# Reshaping a minibinder against a Fiersviridae coat protein

The starting design is a 65-residue minibinder whose two helices lie across the strands and neighbouring loops of its target, a coat protein from the Fiersviridae.

Target sequence: MSAVANVVLNDGASTPVAHTFNPARVAPDLVMYQDRSAAVVAGYNVLTIGTRYASAQNSGQKVTLKIVAPTLAVTAPTTGTGIQPNPVAAYNCLATVEFVLPAASSLQNRKDILAFVKNLMSASVVSDAVQDLNPPY

Starting design: SERTRETIEAIRELKPEHLDLIAEDIRQAAQQPGGEAAARSYADNAAFMRKFYQDLIEEYEEMLQ

Structure prediction before any mutation:
Amino acid sequence: MSAVANVVLNDGASTPVAHTFNPARVAPDLVMYQDRSAAVVAGYNVLTIGTRYASAQNSGQKVTLKIVAPTLAVTAPTTGTGIQPNPVAAYNCLATVEFVLPAASSLQNRKDILAFVKNLMSASVVSDAVQDLNPPY
Amino acid sequence: SERTRETIEAIRELKPEHLDLIAEDIRQAAQQPGGEAAARSYADNAAFMRKFYQDLIEEYEEMLQ
């Protein structure tokens, strides 16, 4: 069992910037972290790590990881004509990873599925789909 | 289970705590000249987070069925 501690994640900038996600709420089956680098709370990145059980009779588990990354509206500079540009709409990106881990699964099974997901995040098929919005054929 | 109920209650407490802080930011931005775009963006984040927390609650409530 790991003690609850900060989680440091680099962003995707060309020179990656480290973001520290501090535990904001610790519950028995969920920890919520916040990256408080933004000037206002609406801009905080949020990470949750949660566990859910299948049923009282089934000891299988689901482990769910969620990251919310908000982008807030920015006031654009006046154009050279003095006309104010249209405002940029705010939005939120969400990533969710869910592990379904039956009670019958071995430790090696769980190590393998974690490793597959970790290595998948580095695959070009994923960066094409997520960063470039170019799904596989 | 008791762990699940405690977790649901924690999320139910966290939801208004987070949303109230954003609501204060909305109010402060709306009081500034030209702050309406910022206030709107904070309100959009609040709406998104309200759904985010509600979905989390429902995911854990499903475990009690």
């Amino acid at each position: 069992m790991s003690a609850v501690a900060n989680v440091v994640l680099n962003d995707g900038a060309s020179t990656p910037v480290a973001h520290t996600f501090n535990p904001a709420r610790v519950a028995p089956d969920l920890v919520m972290y916040q990256d408080r680098s933004a000037a206002v709370v609406a801009g905080y990145n949020v990470l949750t790590i949660g566990t859910r059980y299948a049923s009282a009779q089934n000891s299988g588990q689901k482990v769910t990881l969620k990251i919310v990354a908000p982008t807030l509206a920015v006031t654009a500079p006046t154009t050279g004509t003095g006309i104010q540009p249209n405002p940029v709409a705010a939005y939120n990106c969400l990533a969710t990873v869910e592990f379904v881990l039956p009670a019958a699964s071995s430790l090696q099974n769980r190590k393998d599925i974690l490793a597959f997901v970790k290595n998948l995040m580095s695959a070009s098929v994923v960066s094409d789909a997520v960063q470039d919005l170019n799904p596989p054929y | 289970s008791e762990r699940t109920r405690e977790t649901i209650e924690a999320i139910r407490e966290l939801k208004p705590e987070h949303l109230d802080l954003i609501a204060e930011d909305i109010r402060q931005a709306a009081q500034q000249p030209g702050g309406e775009a910022a206030a709107r963006s904070y309100a959009d984040n609040a709406a998104f987070m309200r759904k985010f927390y509600q979905d989390l609650i429902e995911e854990y409530e499903e475990m009690l069925q």

Helix 1 runs from the target's Pro28 and Asp29, past Arg25, to Val40, Val41 and Ala42. Helix 2 returns from the target's Leu72 and Ala73, over Val68, to Lys66 and Arg52. Every structure here is a computer model, and every effect on binding is predicted from those models, not measured.

Each variant is compared with the parent sequence, meaning the best design up to that point. Mutations always refer to the binder.

## The two ends of the helix pair

The first variant combines Y42E and L56F in helix 2. Tyr42 rests against the target's Val40, Ala42 and Leu72, and Leu56 against its Lys66. Against the target, the pair makes for a far worse predicted binder. The model cannot place this variant reliably, so there are no new contacts to read. A charge facing a nonpolar patch and a bulkier side chain at position 56 are both plausible causes.

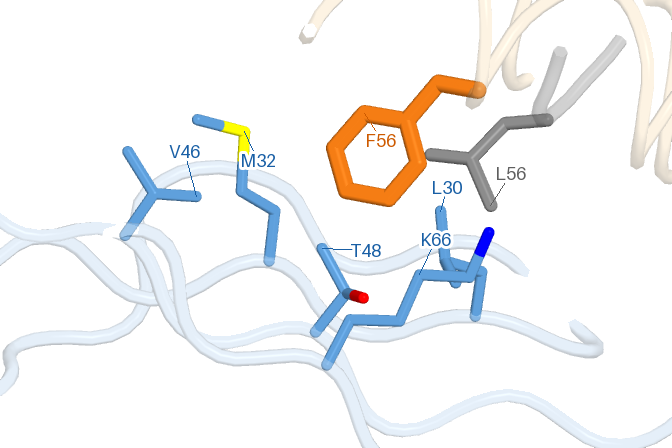
L56F, with the variant laid onto the parent's pose, showing the old side chain in gray, the new one in orange and target residues Leu30, Met32, Val46, Thr48 and Lys66 in blue. Only one of the repeated predictions is pictured each time, with dashes for its possible hydrogen bonds; the discussion ignores those that don't recur across predictions.

R3K and Y60I come next. Arg3 in helix 1 forms a salt bridge with target Asp29 and a hydrogen bond to the backbone of target Pro28. Tyr60 in helix 2 hydrogen-bonds to the target backbone at Asp29 and Thr51 and leans on Thr51 and Arg52. Predicted binding deteriorates sharply versus the parent sequence. Lys3 merely rests on Pro28, Ile60 finds no lasting partner, and binder Glu59 loses its salt bridge to Arg52. The loss of polar anchoring at this end probably explains the drop, though neither mutation is isolated.

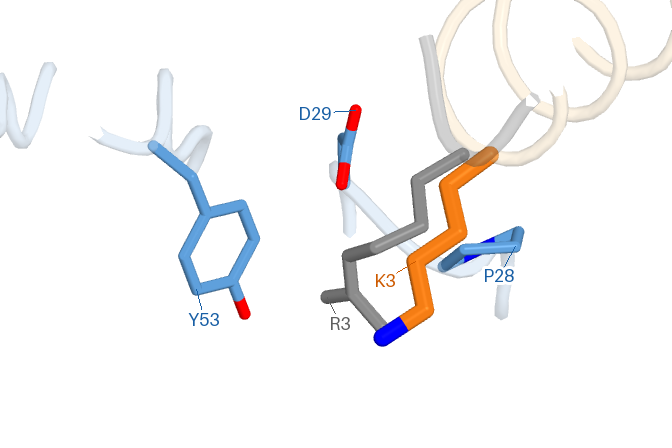
R3K beside target Pro28, Asp29 and Tyr53.

D25E and A37L alter the opposite end. Asp25 in helix 1 touches target Val40 and hydrogen-bonds to the backbone of Val41, while Ala37 in helix 2 only grazes target Ala73. If both are introduced, binding is expected to improve. Glu25 adds contact with Val41 and a hydrogen bond to the backbone of target Ala42, and Leu37 settles against the target's Ala73 and Pro87. Either longer side chain may help by reaching surface that was left uncovered. This variant becomes the parent sequence.

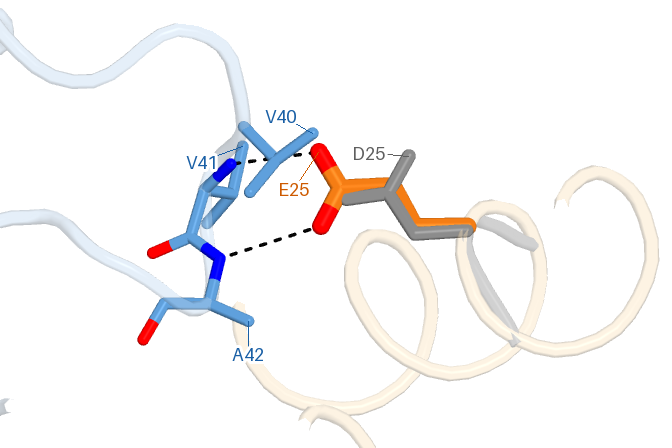
D25E beside target Val40, Val41 and Ala42.

## Across the target's strands and their edges

E13M is paired with F48I. Glu13 in helix 1 forms a salt bridge with target Arg25, and Phe48 in helix 2 covers the target's Val68 and Asn92. This form is predicted to perform far worse than the parent sequence. Met13 hardly reaches Arg25, Ile48 keeps Asn92 but loses Val68, and binder Leu37 slips off target Pro87. Both the missing charge pair and the smaller nonpolar surface at position 48 could contribute.

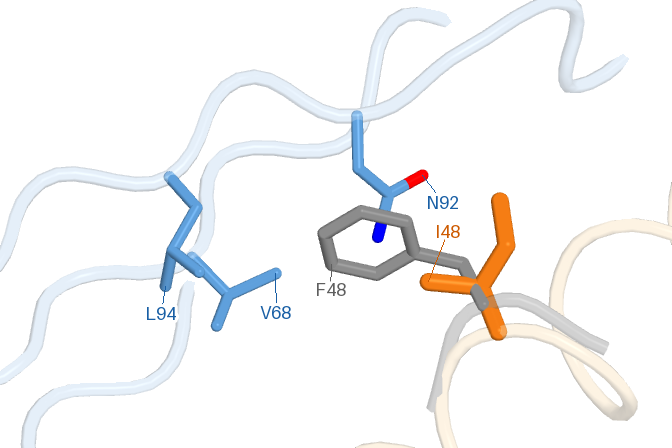
F48I beside target Val68, Asn92 and Leu94.

Another variant carries A10Y and Y60H. Ala10 in helix 1 makes a backbone hydrogen bond with target Arg25. In this parent, Tyr60 lies against the target's Leu30 and Arg52 while bonding to the backbone of Asp29 and Thr51. The combination makes for a much poorer binder in the model. Tyr10 spreads over the target's Arg25, Val26 and Ala27, but binder Glu13 loses its salt bridge, and His60 retains only Leu30. Histidine is probably too short to replace the tyrosine hydroxyl, and the new ring at position 10 may disturb Arg25.

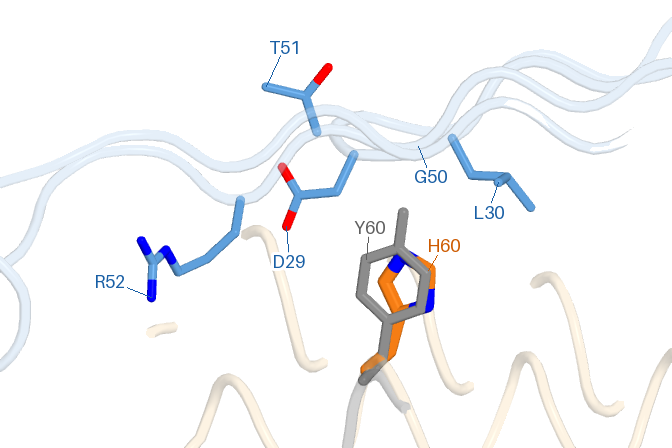
Y60H beside target Asp29, Leu30, Gly50, Thr51 and Arg52.

E59D stands alone. Glu59, late in helix 2, forms salt bridges with the target's Arg52 and Lys66. Computed binding deteriorates steeply versus the parent sequence. No dependable bound arrangement emerges, so contacts cannot supply the reason. Because aspartate keeps the charge but is one methylene shorter, reach appears to matter here.

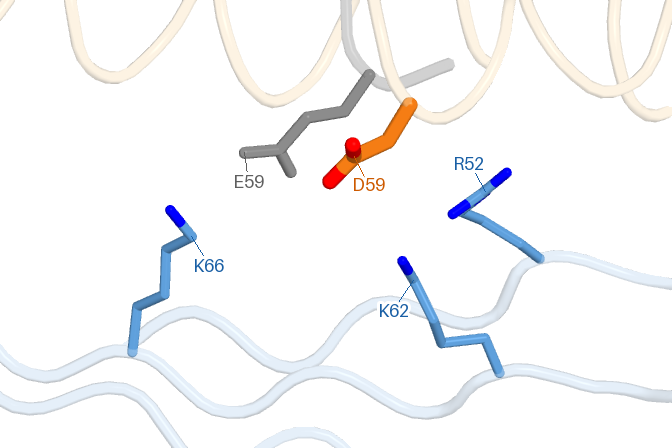
E59D beside target Arg52, Lys62 and Lys66.

F48I returns alongside E25M. Glu25 hydrogen-bonds to the target backbone at Val41 and Ala42, and Phe48 sits over target Val68 and Asn92. If these mutations are introduced, binding is predicted to weaken greatly. Again the binder's placement is too uncertain to interpret. Methionine lacks the carboxylate that accepts backbone hydrogen bonds, but F48I has already appeared in a poor variant and may share the blame.

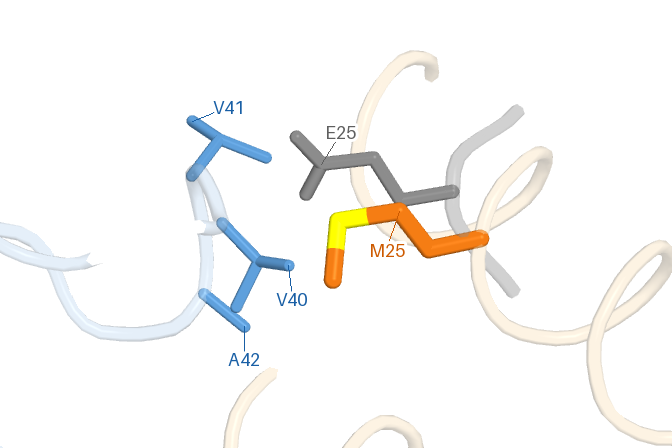
E25M beside target Val40, Val41 and Ala42.

T4H and F48H put a histidine in each helix. Thr4 only brushes target Asp29, while Phe48 contacts target Val68 and Asn92. In the prediction, this form performs far below the parent sequence. His4 gains a hydrogen bond to Asp29 and contact with the target's Arg52 and Tyr53. His48 trades Val68 for target Tyr91, and binder Asn45 loses its hydrogen bond to Asn92. Both replacements for Phe48 give up Val68, which suggests that a large nonpolar ring suits this spot, although neither is tested alone.

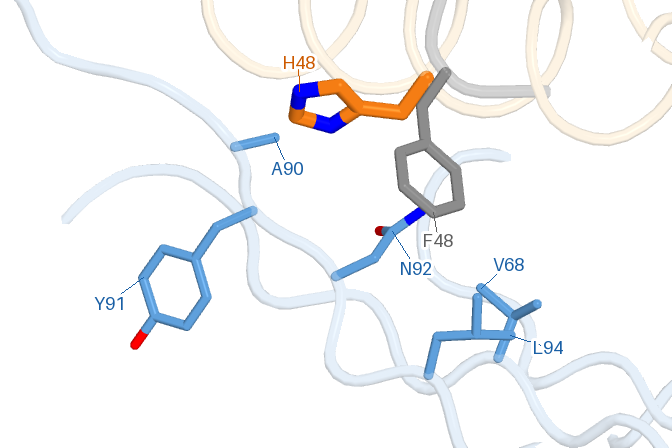
F48H beside target Val68, Ala90, Tyr91, Asn92 and Leu94.

E25D, which restores the starting residue, comes with M63Q. Glu25 bonds to the backbone of target Val41 and Ala42, and Met63 at the end of helix 2 touches target Arg52 and Tyr53. The pair makes for an essentially unchanged predicted binder and is not carried forward. Asp25 gives up the Ala42 bond, and Gln63 keeps only Arg52. This hints that Leu37 supplied much of the earlier gain, though M63Q clouds the comparison.

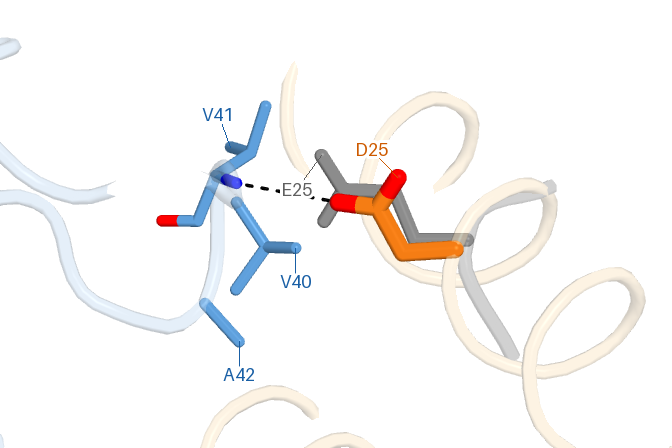
E25D beside target Val40, Val41 and Ala42.

## The target loop at Pro28 and Asp29

R3L and E17D both lie in helix 1. Arg3 engages the target's Pro28 and Asp29, and Glu17 pairs with target Arg25. Modelled binding holds steady, and the parent sequence is retained. Leu3 touches only Pro28, while Asp17 preserves the salt bridge. Elsewhere, binder Met49 gains target Val68 and binder Met63 gains target Ala54, as some contact with the target's Leu30 and Met32 is lost. The polar bonds of Arg3 seem dispensable here, which points toward Y60I as the larger problem in the R3K variant.

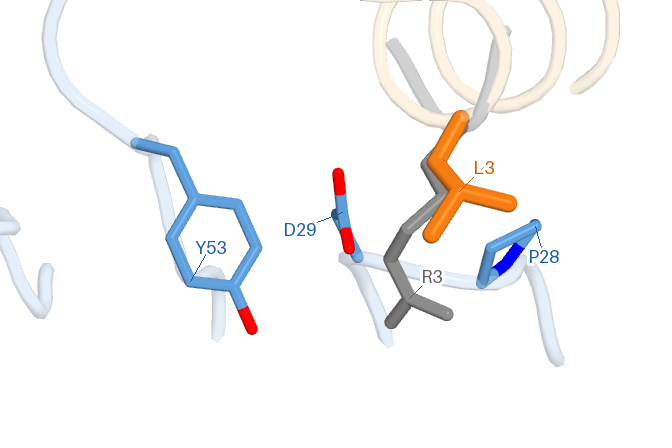
R3L beside target Pro28, Asp29 and Tyr53.

S1N accompanies R3E. Ser1, at the binder's tip, has no regular target partner, whereas Arg3 bonds to target Pro28 and Asp29. If both mutations are made, binding is expected to weaken. Asn1 stays free, Glu3 keeps only nonpolar contact with Pro28, and binder Tyr60 loses target Leu30. Since leucine was tolerated at position 3, repulsion between Glu3 and Asp29 is a likelier cause than the lost salt bridge alone.

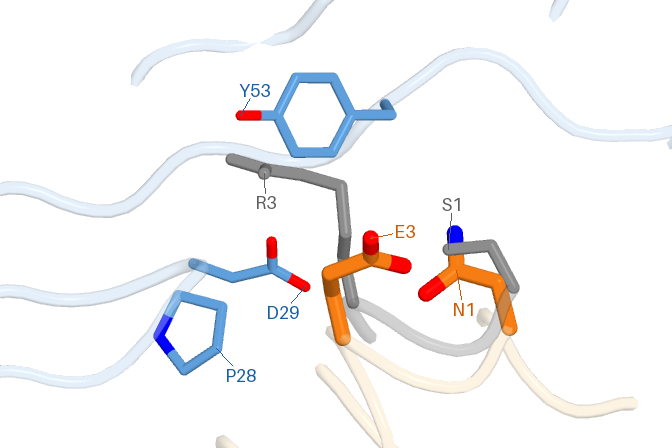
R3E and S1N with target Pro28, Asp29 and Tyr53.

T4P changes a threonine that only skims target Asp29. The T4P form is predicted to perform on a par with the parent sequence and is not kept. Pro4 makes the same glancing contact, and binder Met49 picks up target Val68. Proline is often tolerated in the first turn of a helix, which may explain the lack of a penalty.

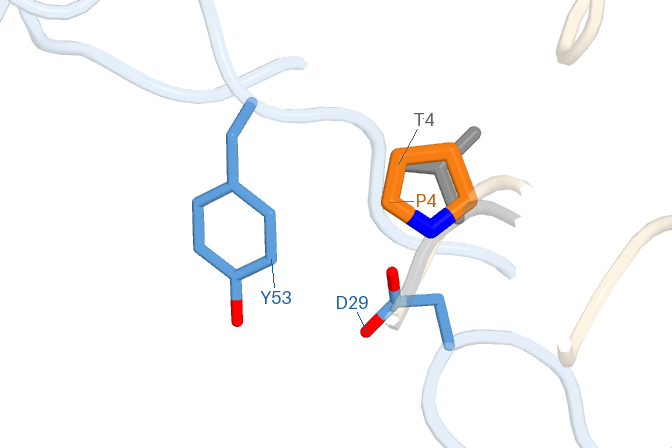
T4P beside target Asp29 and Tyr53.

## The nonpolar patches near target Leu72 and Met32

Y42S replaces the helix 2 ring that lies on the target's Val40, Ala42 and Leu72. Against the target, it makes for a worse predicted binder. Ser42 barely reaches Ala42 and leaves the rest uncovered. Together with the Y42E variant, this suggests that the patch needs a large, mostly nonpolar side chain.

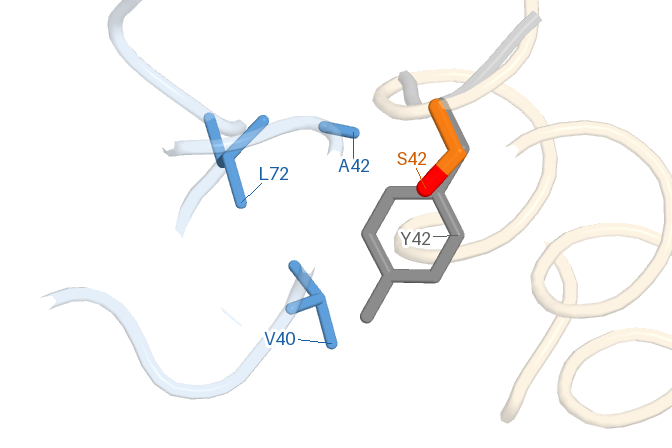
Y42S beside target Val40, Ala42 and Leu72.

L14F changes the middle of helix 1, where Leu14 touches the target's Arg25 and Met32. Predicted binding improves over the parent sequence. Phe14 keeps those partners and extends to target Ala24. The binder's Thr7, Ile11 and Met49 also gain the target's Leu30, Met32 and Val46, respectively, although binder Tyr53 loses Met32. The broader ring probably fills spare room and helps both helices settle. L14F joins D25E and A37L in the parent sequence.

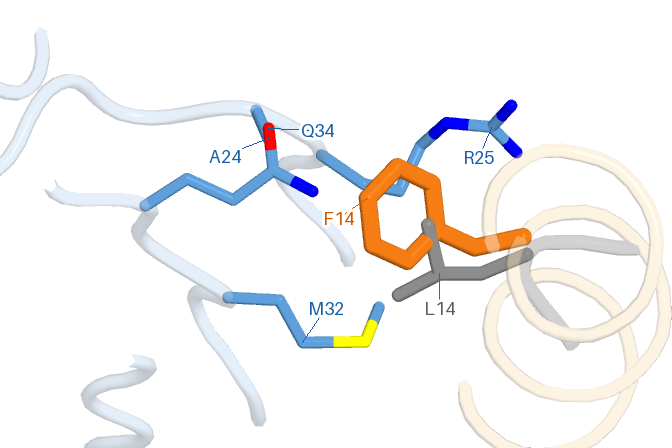
L14F beside target Ala24, Arg25, Met32 and Gln34.

## Around target Arg52 and Arg25

H18L is combined with Y60W. His18 in helix 1 lightly touches the target's Gln34, Val41 and Val46. Tyr60 bonds to the target backbone at Asp29 and Thr51 and rests on Leu30 and Arg52. If the pair is introduced, binding is predicted to weaken. Leu18 remains peripheral, while Trp60 lies against the target's Asp29, Leu30, Gly50 and Arg52 without the hydrogen bonds. Isoleucine, histidine and tryptophan all lose those bonds, so the tyrosine hydroxyl probably matters more than bulk, though each came with a second mutation.

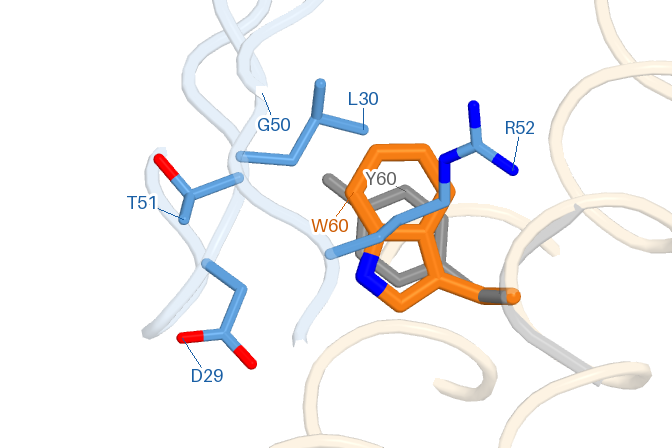
Y60W beside target Asp29, Leu30, Gly50, Thr51 and Arg52.

E17R reverses the charge of Glu17, a salt-bridge partner of target Arg25. In the model, this form performs about as well as the parent sequence, which stays in place. Arg17 now puts a positive charge near Arg25, so the contacts do not explain the tolerance. Perhaps solvent screens the repulsion.

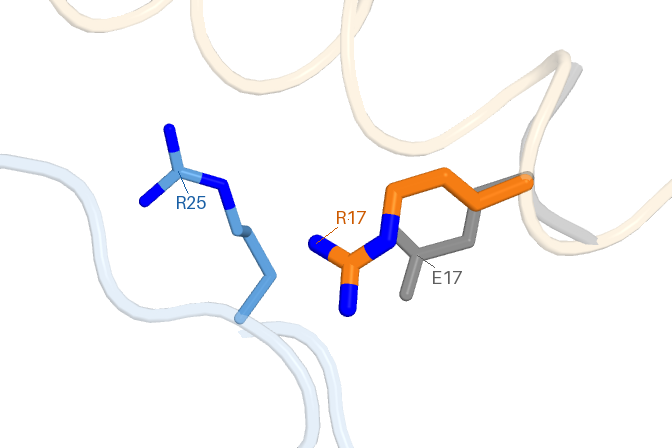
E17R beside target Arg25.

## The whole interface

The best design carries L14F, D25E and A37L. It is predicted to bind far better than the starting design, and its interface is modelled with confidence.

Final design: SERTRETIEAIREFKPEHLDLIAEEIRQAAQQPGGELAARSYADNAAFMRKFYQDLIEEYEEMLQ

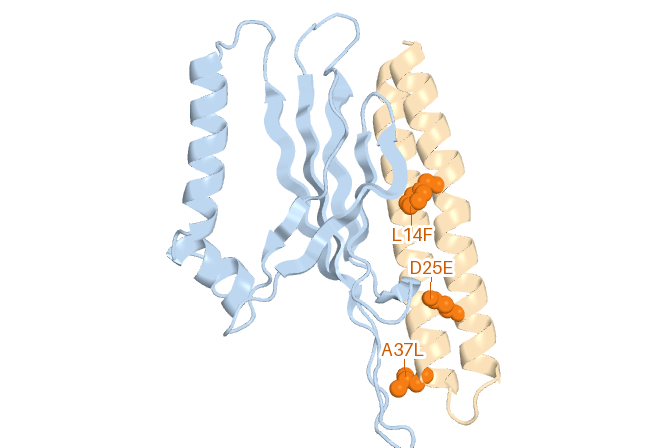
The final complex, with the target in pale blue, the binder in pale orange and the side chains changed by L14F, D25E and A37L as orange spheres.

The predictions favor large nonpolar or aromatic side chains over the target's nonpolar patches: binder Phe14 on Ala24 and Met32, binder Tyr42 on Val40, Ala42 and Leu72, and binder Phe48 on Val68. Binder Leu37 probably helps at the target's Ala73 and Pro87. The evidence is most direct for positions 14 and 42, which were changed alone.

Among the binder's polar residues, the predictions favor those with the reach to meet their partners. Glu59 spans target Arg52 and Lys66, Tyr60 bonds to the target backbone at Asp29 and Thr51, and either acidic residue at position 25 meets the backbone of target Val41. Binder positions 4 and 17 appear more forgiving, and position 3 seems to accept leucine. The changes to avoid are shortening Glu59, replacing Phe48 or Tyr60, putting a small or charged residue at position 42, and placing an acid at position 3, next to the target's Asp29.